# Side-chain changes in a minibinder against NusB

Target, the transcription antitermination protein NusB from Alphaproteobacteria: MTDNQSKHAEPRAPRPRKSRLPGGGSRRRSAARLAAVQALYMIHIGEQSADDVIRDFLEGRMGGEAIEVDPDTEEERVAALIDFDQELFVSLVRGVLAEEARIDETVSQSLTSGWQWDRMENTVREMLRCGSYEIMERVDVPPRVAINEYVDVAHAFYAGPETRLVNAVLDRLARVVRPNEMERGRDGDR

Starting design, an 87-residue minibinder: MTVVEKFKKAVEEFNEKNRGSLKFGRLQLRPLLKKAMFSGGKKDAVLKRLKSIKLVAEDMKKYSPKQADDIEELIKKVEALIEEVES

Computed backbone of the complex, before any changes:
Amino acid sequence: MTDNQSKHAEPRAPRPRKSRLPGGGSRRRSAARLAAVQALYMIHIGEQSADDVIRDFLEGRMGGEAIEVDPDTEEERVAALIDFDQELFVSLVRGVLAEEARIDETVSQSLTSGWQWDRMENTVREMLRCGSYEIMERVDVPPRVAINEYVDVAHAFYAGPETRLVNAVLDRLARVVRPNEMERGRDGDR
Amino acid sequence: MTVVEKFKKAVEEFNEKNRGSLKFGRLQLRPLLKKAMFSGGKKDAVLKRLKSIKLVAEDMKKYSPKQADDIEELIKKVEALIEEVES
């Protein structure tokens, strides 16, 4: 057992070692993506003002929660996502709303056989909007990173085939929009 | 019980009956419940939140035929609370 005397514990329950989970900044960015999907759903389906929803999330009055399932007992609990990347959150929500028509058109062109945009569950649509926005507009984010992040978001909402749908649609979209980066990642440095 | 307390109870009962299912919809209800708890009970604010909750539940029912009876029960409780606030 390796001695770990160089680490300082935070007041929150410290972890004994870093897993393959991202560091604090990356966790904050993943939480921001989940929060953005929740916020967009509230704006579109809950018919709430974008400014009000954004303010409520930033001030801790709304969102920032997930449902965790104990794998042994199947007990569920609400887990607070206390710390999300606020700049990324606002960028996603406002960016998707500003470009919504263009995003929806592009996503619809990338749907796999048998899926129709207007019949899709609305949380899935918000995930696809956010993921597509990042792939189309955030050239500084590698497309495979964005895809993997939204597959992880899909796991927060679904246990079924929706995660495969999100992966397939965003992968197809990325291959159209950023083909060189998708080939480079597949082939290594070629 | 206040309207907010009745709503909280209705959502908690719904969540318990649907443990292991409807995770997408139950997670989407959380932001609205949280905001309702901060509203201070003002009539217009509570009513707006109840109407948003009804919209979310109706959306959930559209995509969840196996749980439609439980979702409809939640909708009926929310409708009764809307009437209570408006009366």

The site on NusB combined a helical surface, including Y41, M42, D56, N122 and F157, with a loop around M62 and strands bearing E65, I67 and E76. The binder faced it mainly with helices 2 and 3. All structures and outcomes here were computed, and none was measured. Each trial was made from and compared with the best design so far, called the reference, and every change was to the binder.

## Trial 1: D59G+Y63N

D59G+Y63N gave a far poorer predicted binder. On helix 3, D59 had hydrogen-bonded to target Y41 and N122, whereas glycine made no lasting contact. N63 still touched target E121 but lost the tyrosine's hydrogen bond to the M120 backbone. Either loss could have mattered, as could glycine's tendency to loosen a helix.

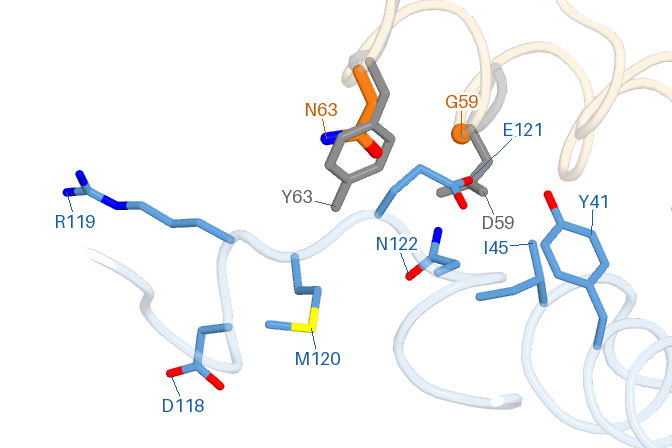
D59G+Y63N near target Y41, M120, E121 and N122, with old side chains gray, new ones orange and target residues blue. Each close-up shows one of several predicted models, with close polar atoms joined by dashes; only those that persist from model to model count as bonds in the text.

## Trial 2: R30K+Y63F

With R30K+Y63F, predicted binding was about the same. On helix 2, K30 only grazed target E65, with which arginine had formed a salt bridge. F63 lay against target R119, M120 and E121 without a hydrogen bond, suggesting that the tyrosine hydroxyl was dispensable.

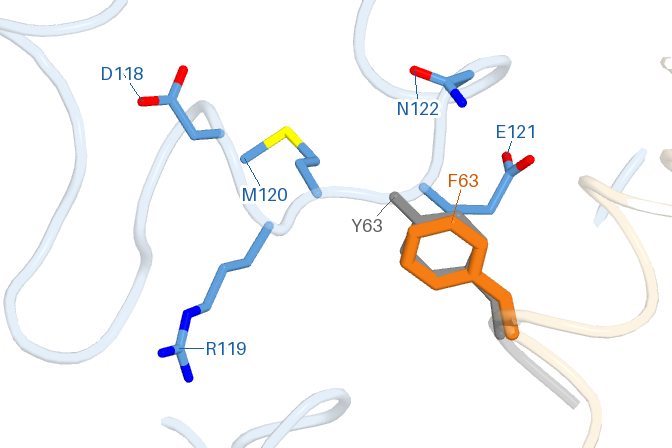
Y63F beside target R119, M120 and E121.

## Trial 3: R30I+K48N

R30I+K48N made a better predicted binder and became the reference. I30 exchanged the salt bridge for packing against target E65, I67 and V78, a partly hydrophobic strand surface that plausibly suited isoleucine. Binder position 48, on helix 3, merely went from brushing target D52 to brushing Q48.

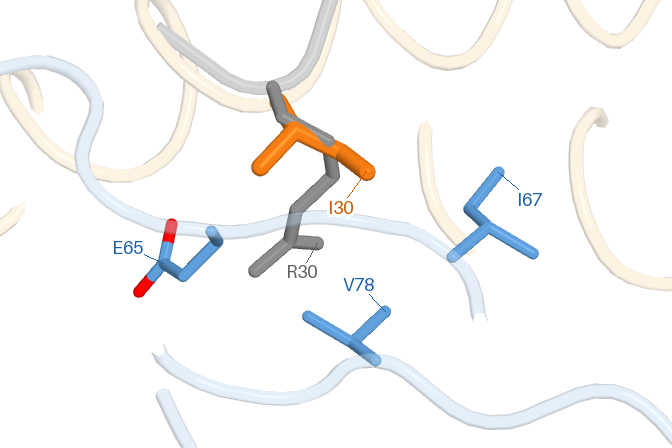
R30I with target E65, I67 and V78.

## Trial 4: L27I+I30R

Predicted binding was far weaker with L27I+I30R. R30 recovered its salt bridge to target E65 but lost I67. On helix 2, I27 kept target I67 and F157 but no longer reached A66. Branching nearer the backbone may have fitted poorly there, although its effect was not separated from the reversion.

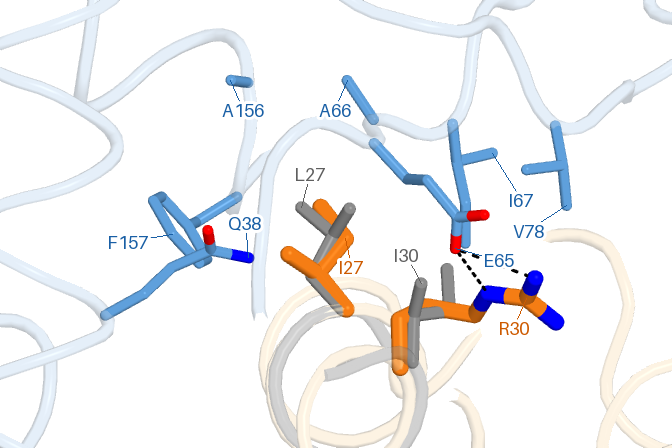
L27I+I30R among target E65, A66, I67 and F157.

## Trial 5: R49I+I53A

R49I+I53A strengthened predicted binding, and both changes were carried forward. Neither helix 3 position contacted the target consistently, before or after, so direct contacts did not explain the gain. Elsewhere, binder R19 gained a hydrogen bond to the target E74 backbone and binder K35 to target Q48, perhaps through a small shift in the helices.

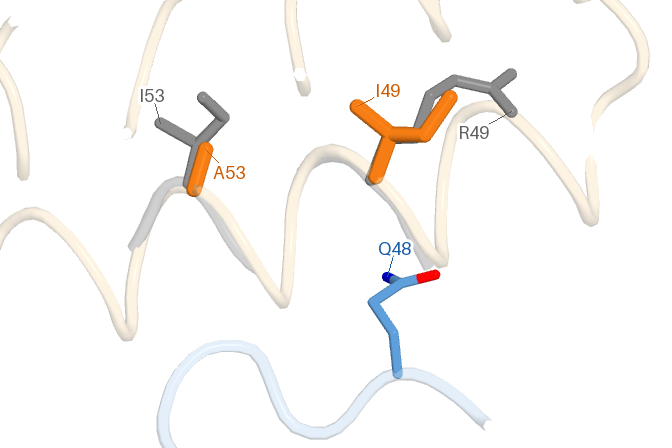
R49I+I53A shown with target Q48.

## Trial 6: K23M+K34Q

K23M+K34Q left predicted binding essentially unchanged. On helix 2, M23 retained target I67 and F157 while losing A156. Q34 gave up the salt bridge to target E65 but preserved hydrogen bonds to the G60 and G63 backbone. Neither positive charge appeared essential.

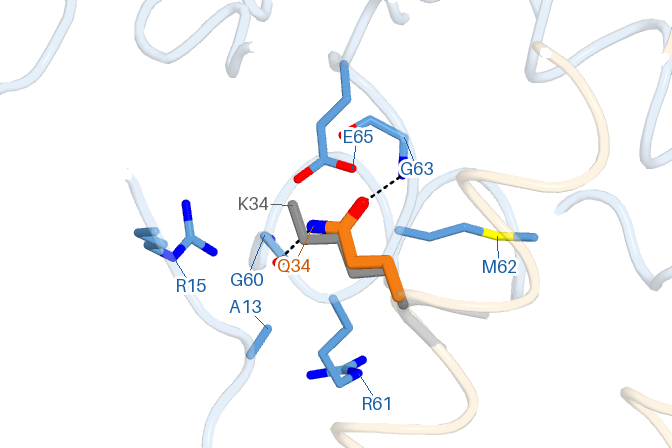
K34Q beside target G60, R61, M62, G63 and E65.

## Trial 7: R19H+K34Y

The R19H+K34Y variant was a comparable predicted binder. In the loop before helix 2, H19 kept arginine's hydrogen bond to the target E74 backbone. Y34 rested only on target E65, so the lysine's bonds to the target loop seemed replaceable.

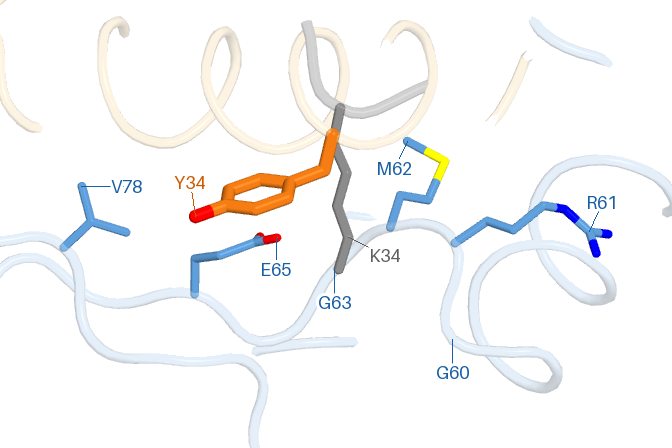
K34Y near target G60, G63, E65 and V78.

## Trial 8: F24E+L55F

F24E+L55F produced a far poorer predicted binder, which could not be placed reliably on the target. On helix 2, F24 had packed against target E121, F157 and Y158, while L55 on helix 3 had met target G46 and E47. A carboxylate beside aromatic rings and another glutamate was probably unfavorable, but the bulkier F55 may also have interfered.

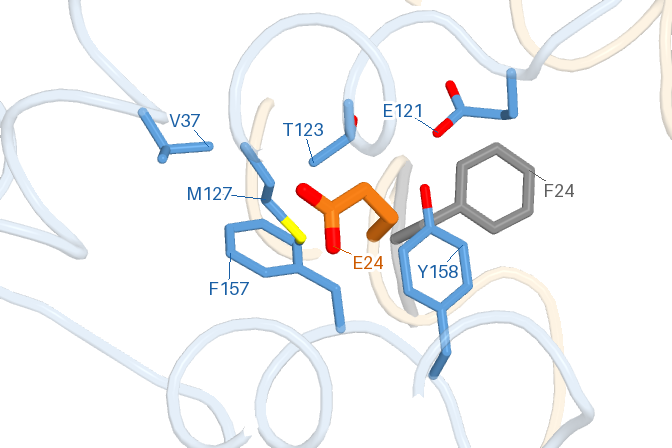
F24E laid onto the reference pose, near target E121, F157 and Y158.

## Trial 9: Q28M+N48K

Predicted binding held level with Q28M+N48K. On helix 2, M28 lost glutamine's hydrogen bond to target T123 but extended its packing from Y41 to Q38, M42, T123 and F157. K48 lost the hydrogen bond that N48 had by then formed with target Q48. The effects may have cancelled, or both may have been small.

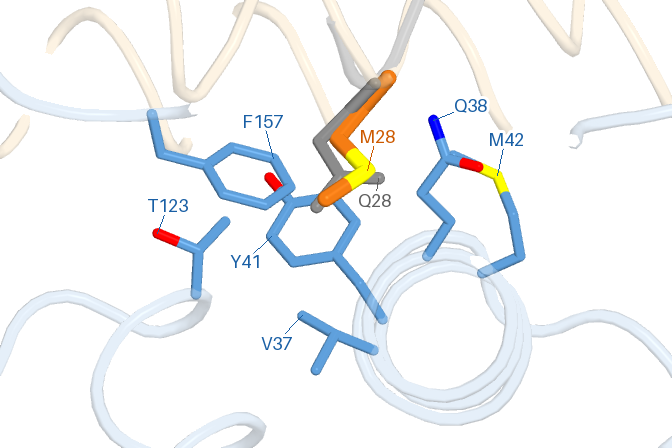
Q28M among target Q38, Y41, M42, T123 and F157.

## Trial 10: I30N+P31Y

I30N+P31Y was a better predicted binder and replaced the reference. P31, within helix 2, had touched only target M62 and G63. Tyrosine also reached M42, F57 and D56, hydrogen-bonding to the last. N30 left target I67 and V78 and formed a hydrogen bond with E65.

Meanwhile, binder F24 left target E121 and gained V37, Q38 and Y41, and binder R19 lost its hold on target E74 and E76. Fuller packing and the removal of a proline from a helix were plausible causes of the gain, though neither change was tested alone.

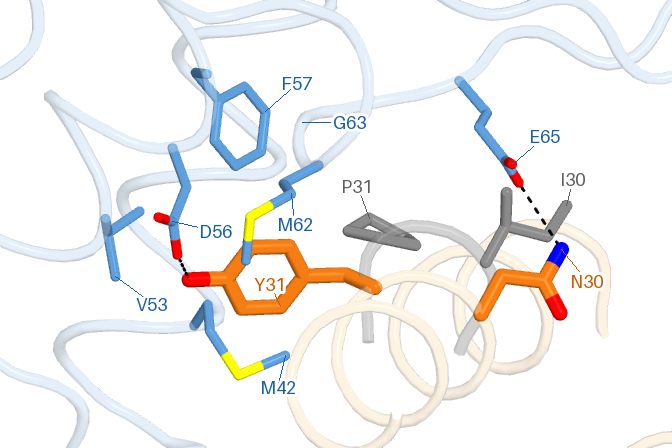
I30N+P31Y with target M42, D56, F57, M62 and E65.

## Trial 11: F24N+K35S

F24N+K35S made predicted binding far weaker. The F24 ring had nestled against target V37, Q38, Y41, T123 and F157, whereas the small, polar asparagine met only F157 and Y158. Further along helix 2, S35 kept target M62 but lost the salt bridge to D56. Both the hydrophobic and the ionic loss may have contributed.

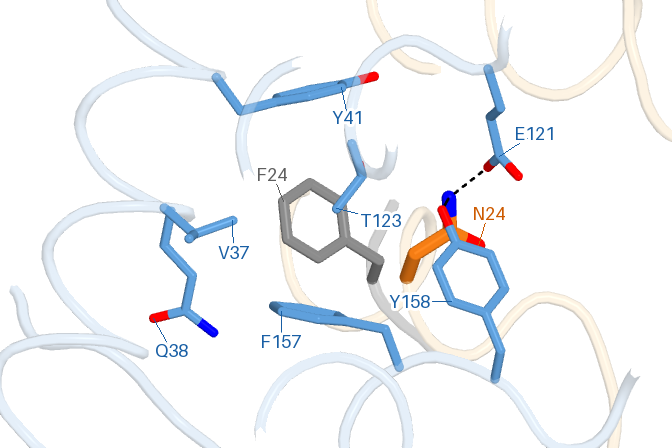
F24N among target V37, Y41, T123, F157 and Y158.

## Trial 12: R19K+F38L

R19K+F38L made little difference to predicted binding. Binder residue 19 only skimmed target E76 as either arginine or lysine. On helix 2, L38 leaned on target M62 as phenylalanine had, suggesting that an aliphatic side chain sufficed.

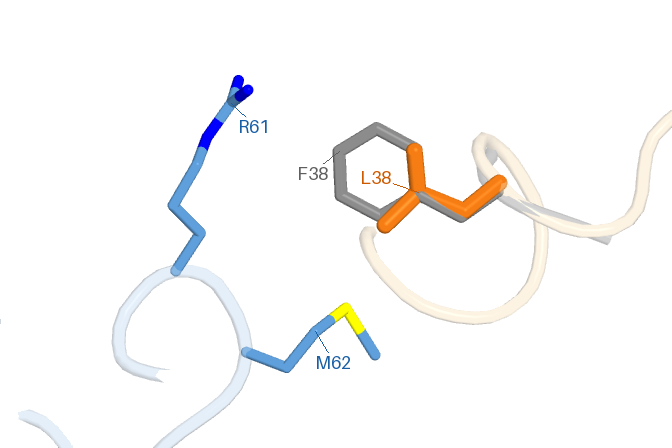
F38L beside target R61 and M62.

## Trial 13: G20S+Y31N

G20S+Y31N roughly matched the reference as a predicted binder. N31 lost much of the tyrosine's packing and its bond to target D56, but hydrogen-bonded to Q38 and the G63 backbone. In the binder loop, S20 kept the backbone bond to target E76 and also bonded to the E74 backbone. These polar contacts may have compensated for the missing ring.

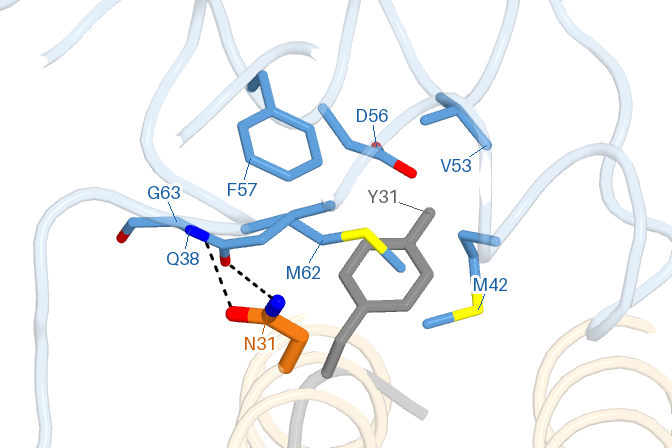
Y31N with target Q38, D56, M62 and G63.

## Trial 14: Y31Q+D59L

With Y31Q+D59L, predicted binding was far weaker, and the modelled complex was too uncertain to assign new contacts. Leucine could not reproduce the hydrogen bonds from D59 to target Y41 and N122. Because an amide had been tolerated at binder position 31, and D59G had also accompanied a large drop, D59L was the likelier cause.

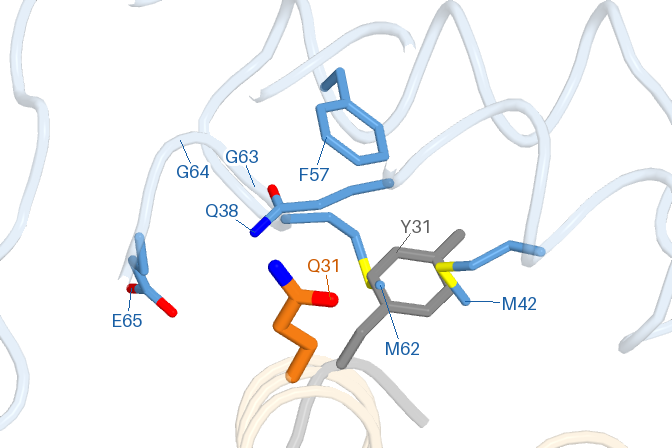
Y31Q near target M42, F57, M62 and G63.

## Trial 15: Q28Y+K34I

Q28Y+K34I yielded a far poorer predicted binder. Y28 touched target M42 and G46 instead of Y41 and M42. I34 kept target M62 but lost the bonds to G63 and E65. Since K34Y had shed similar bonds without evident cost, an oversized ring at binder position 28 was a reasonable suspect, though isoleucine was not ruled out.

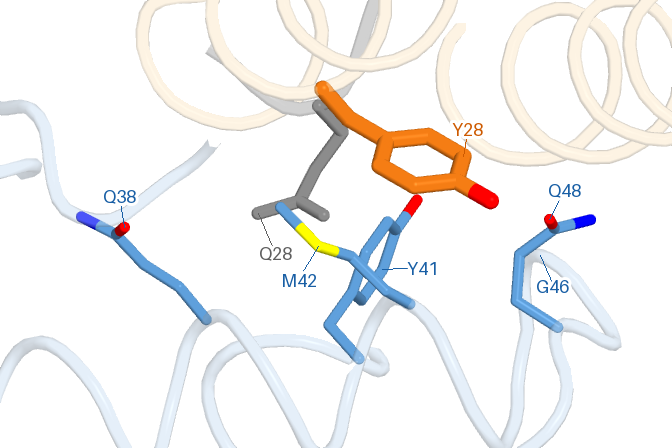
Q28Y beside target Y41, M42 and G46.

## Trial 16: Y31R+F38Y

Y31R+F38Y weakened predicted binding. R31 still met target F57 and hydrogen-bonded to the M62 backbone, but lost M42, D56 and G63. Y38 shifted from target M62 to R61. Arginine may have suited this partly hydrophobic patch less well, though the two changes could not be separated.

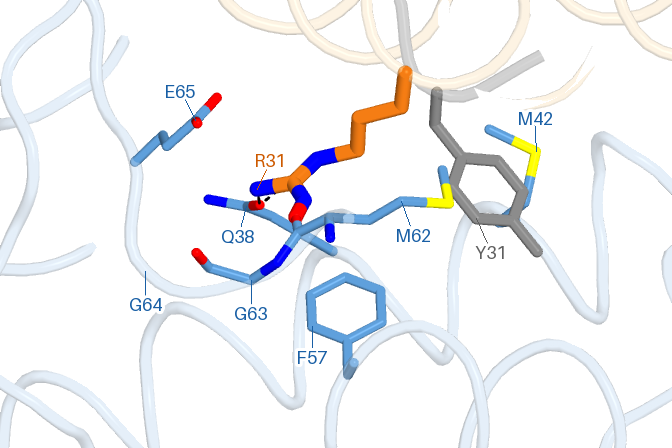
Y31R among target M42, F57, M62 and G63.

## The resulting design

The best design overall came from trial 10. It differed from the start by R30N+P31Y+K48N+R49I+I53A and was a far better predicted binder, with a confidently modelled interface.

Final sequence: MTVVEKFKKAVEEFNEKNRGSLKFGRLQLNYLLKKAMFSGGKKDAVLNILKSAKLVAEDMKKYSPKQADDIEELIKKVEALIEEVES

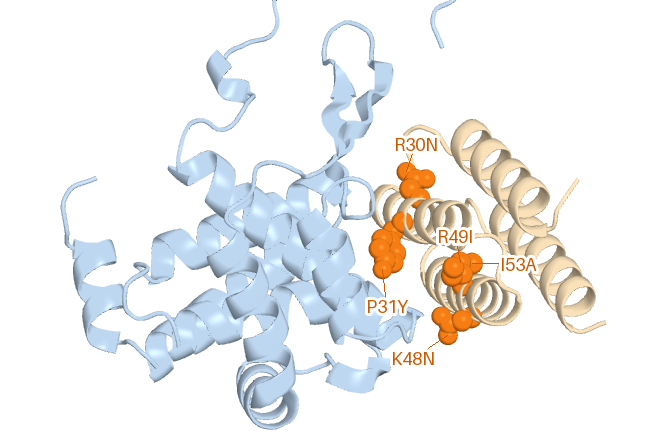
The whole final complex, with the target pale blue, the binder pale orange and side chains that differ from the start as orange spheres.

## What NusB wants from a binder

Changes came in pairs, so preferences at single positions are inferences. The predictions favored a hydrophobic ring at binder position 24, against target V37, Y41 and F157, and aspartate at 59, accepting hydrogen bonds from target Y41 and N122. They also favored keeping binder L27 against target I67 and F157, and binder K35 paired with target D56.

At binder position 31, tyrosine combined packing with a hydrogen bond, although asparagine did about as well alongside S20. Isoleucine or asparagine at 30, facing target E65, accompanied predicted gains, as did the binder pair I49 and A53 without direct contact. The binder tolerated methionine at 28, leucine at 38, phenylalanine at 63, and the loss of positive charge at 19, 23 and 34.

The predictions disfavored variants with a polar or acidic residue at binder position 24, glycine or leucine at 59, or tyrosine at 28, along with the pairs L27I+I30R and Y31R+F38Y.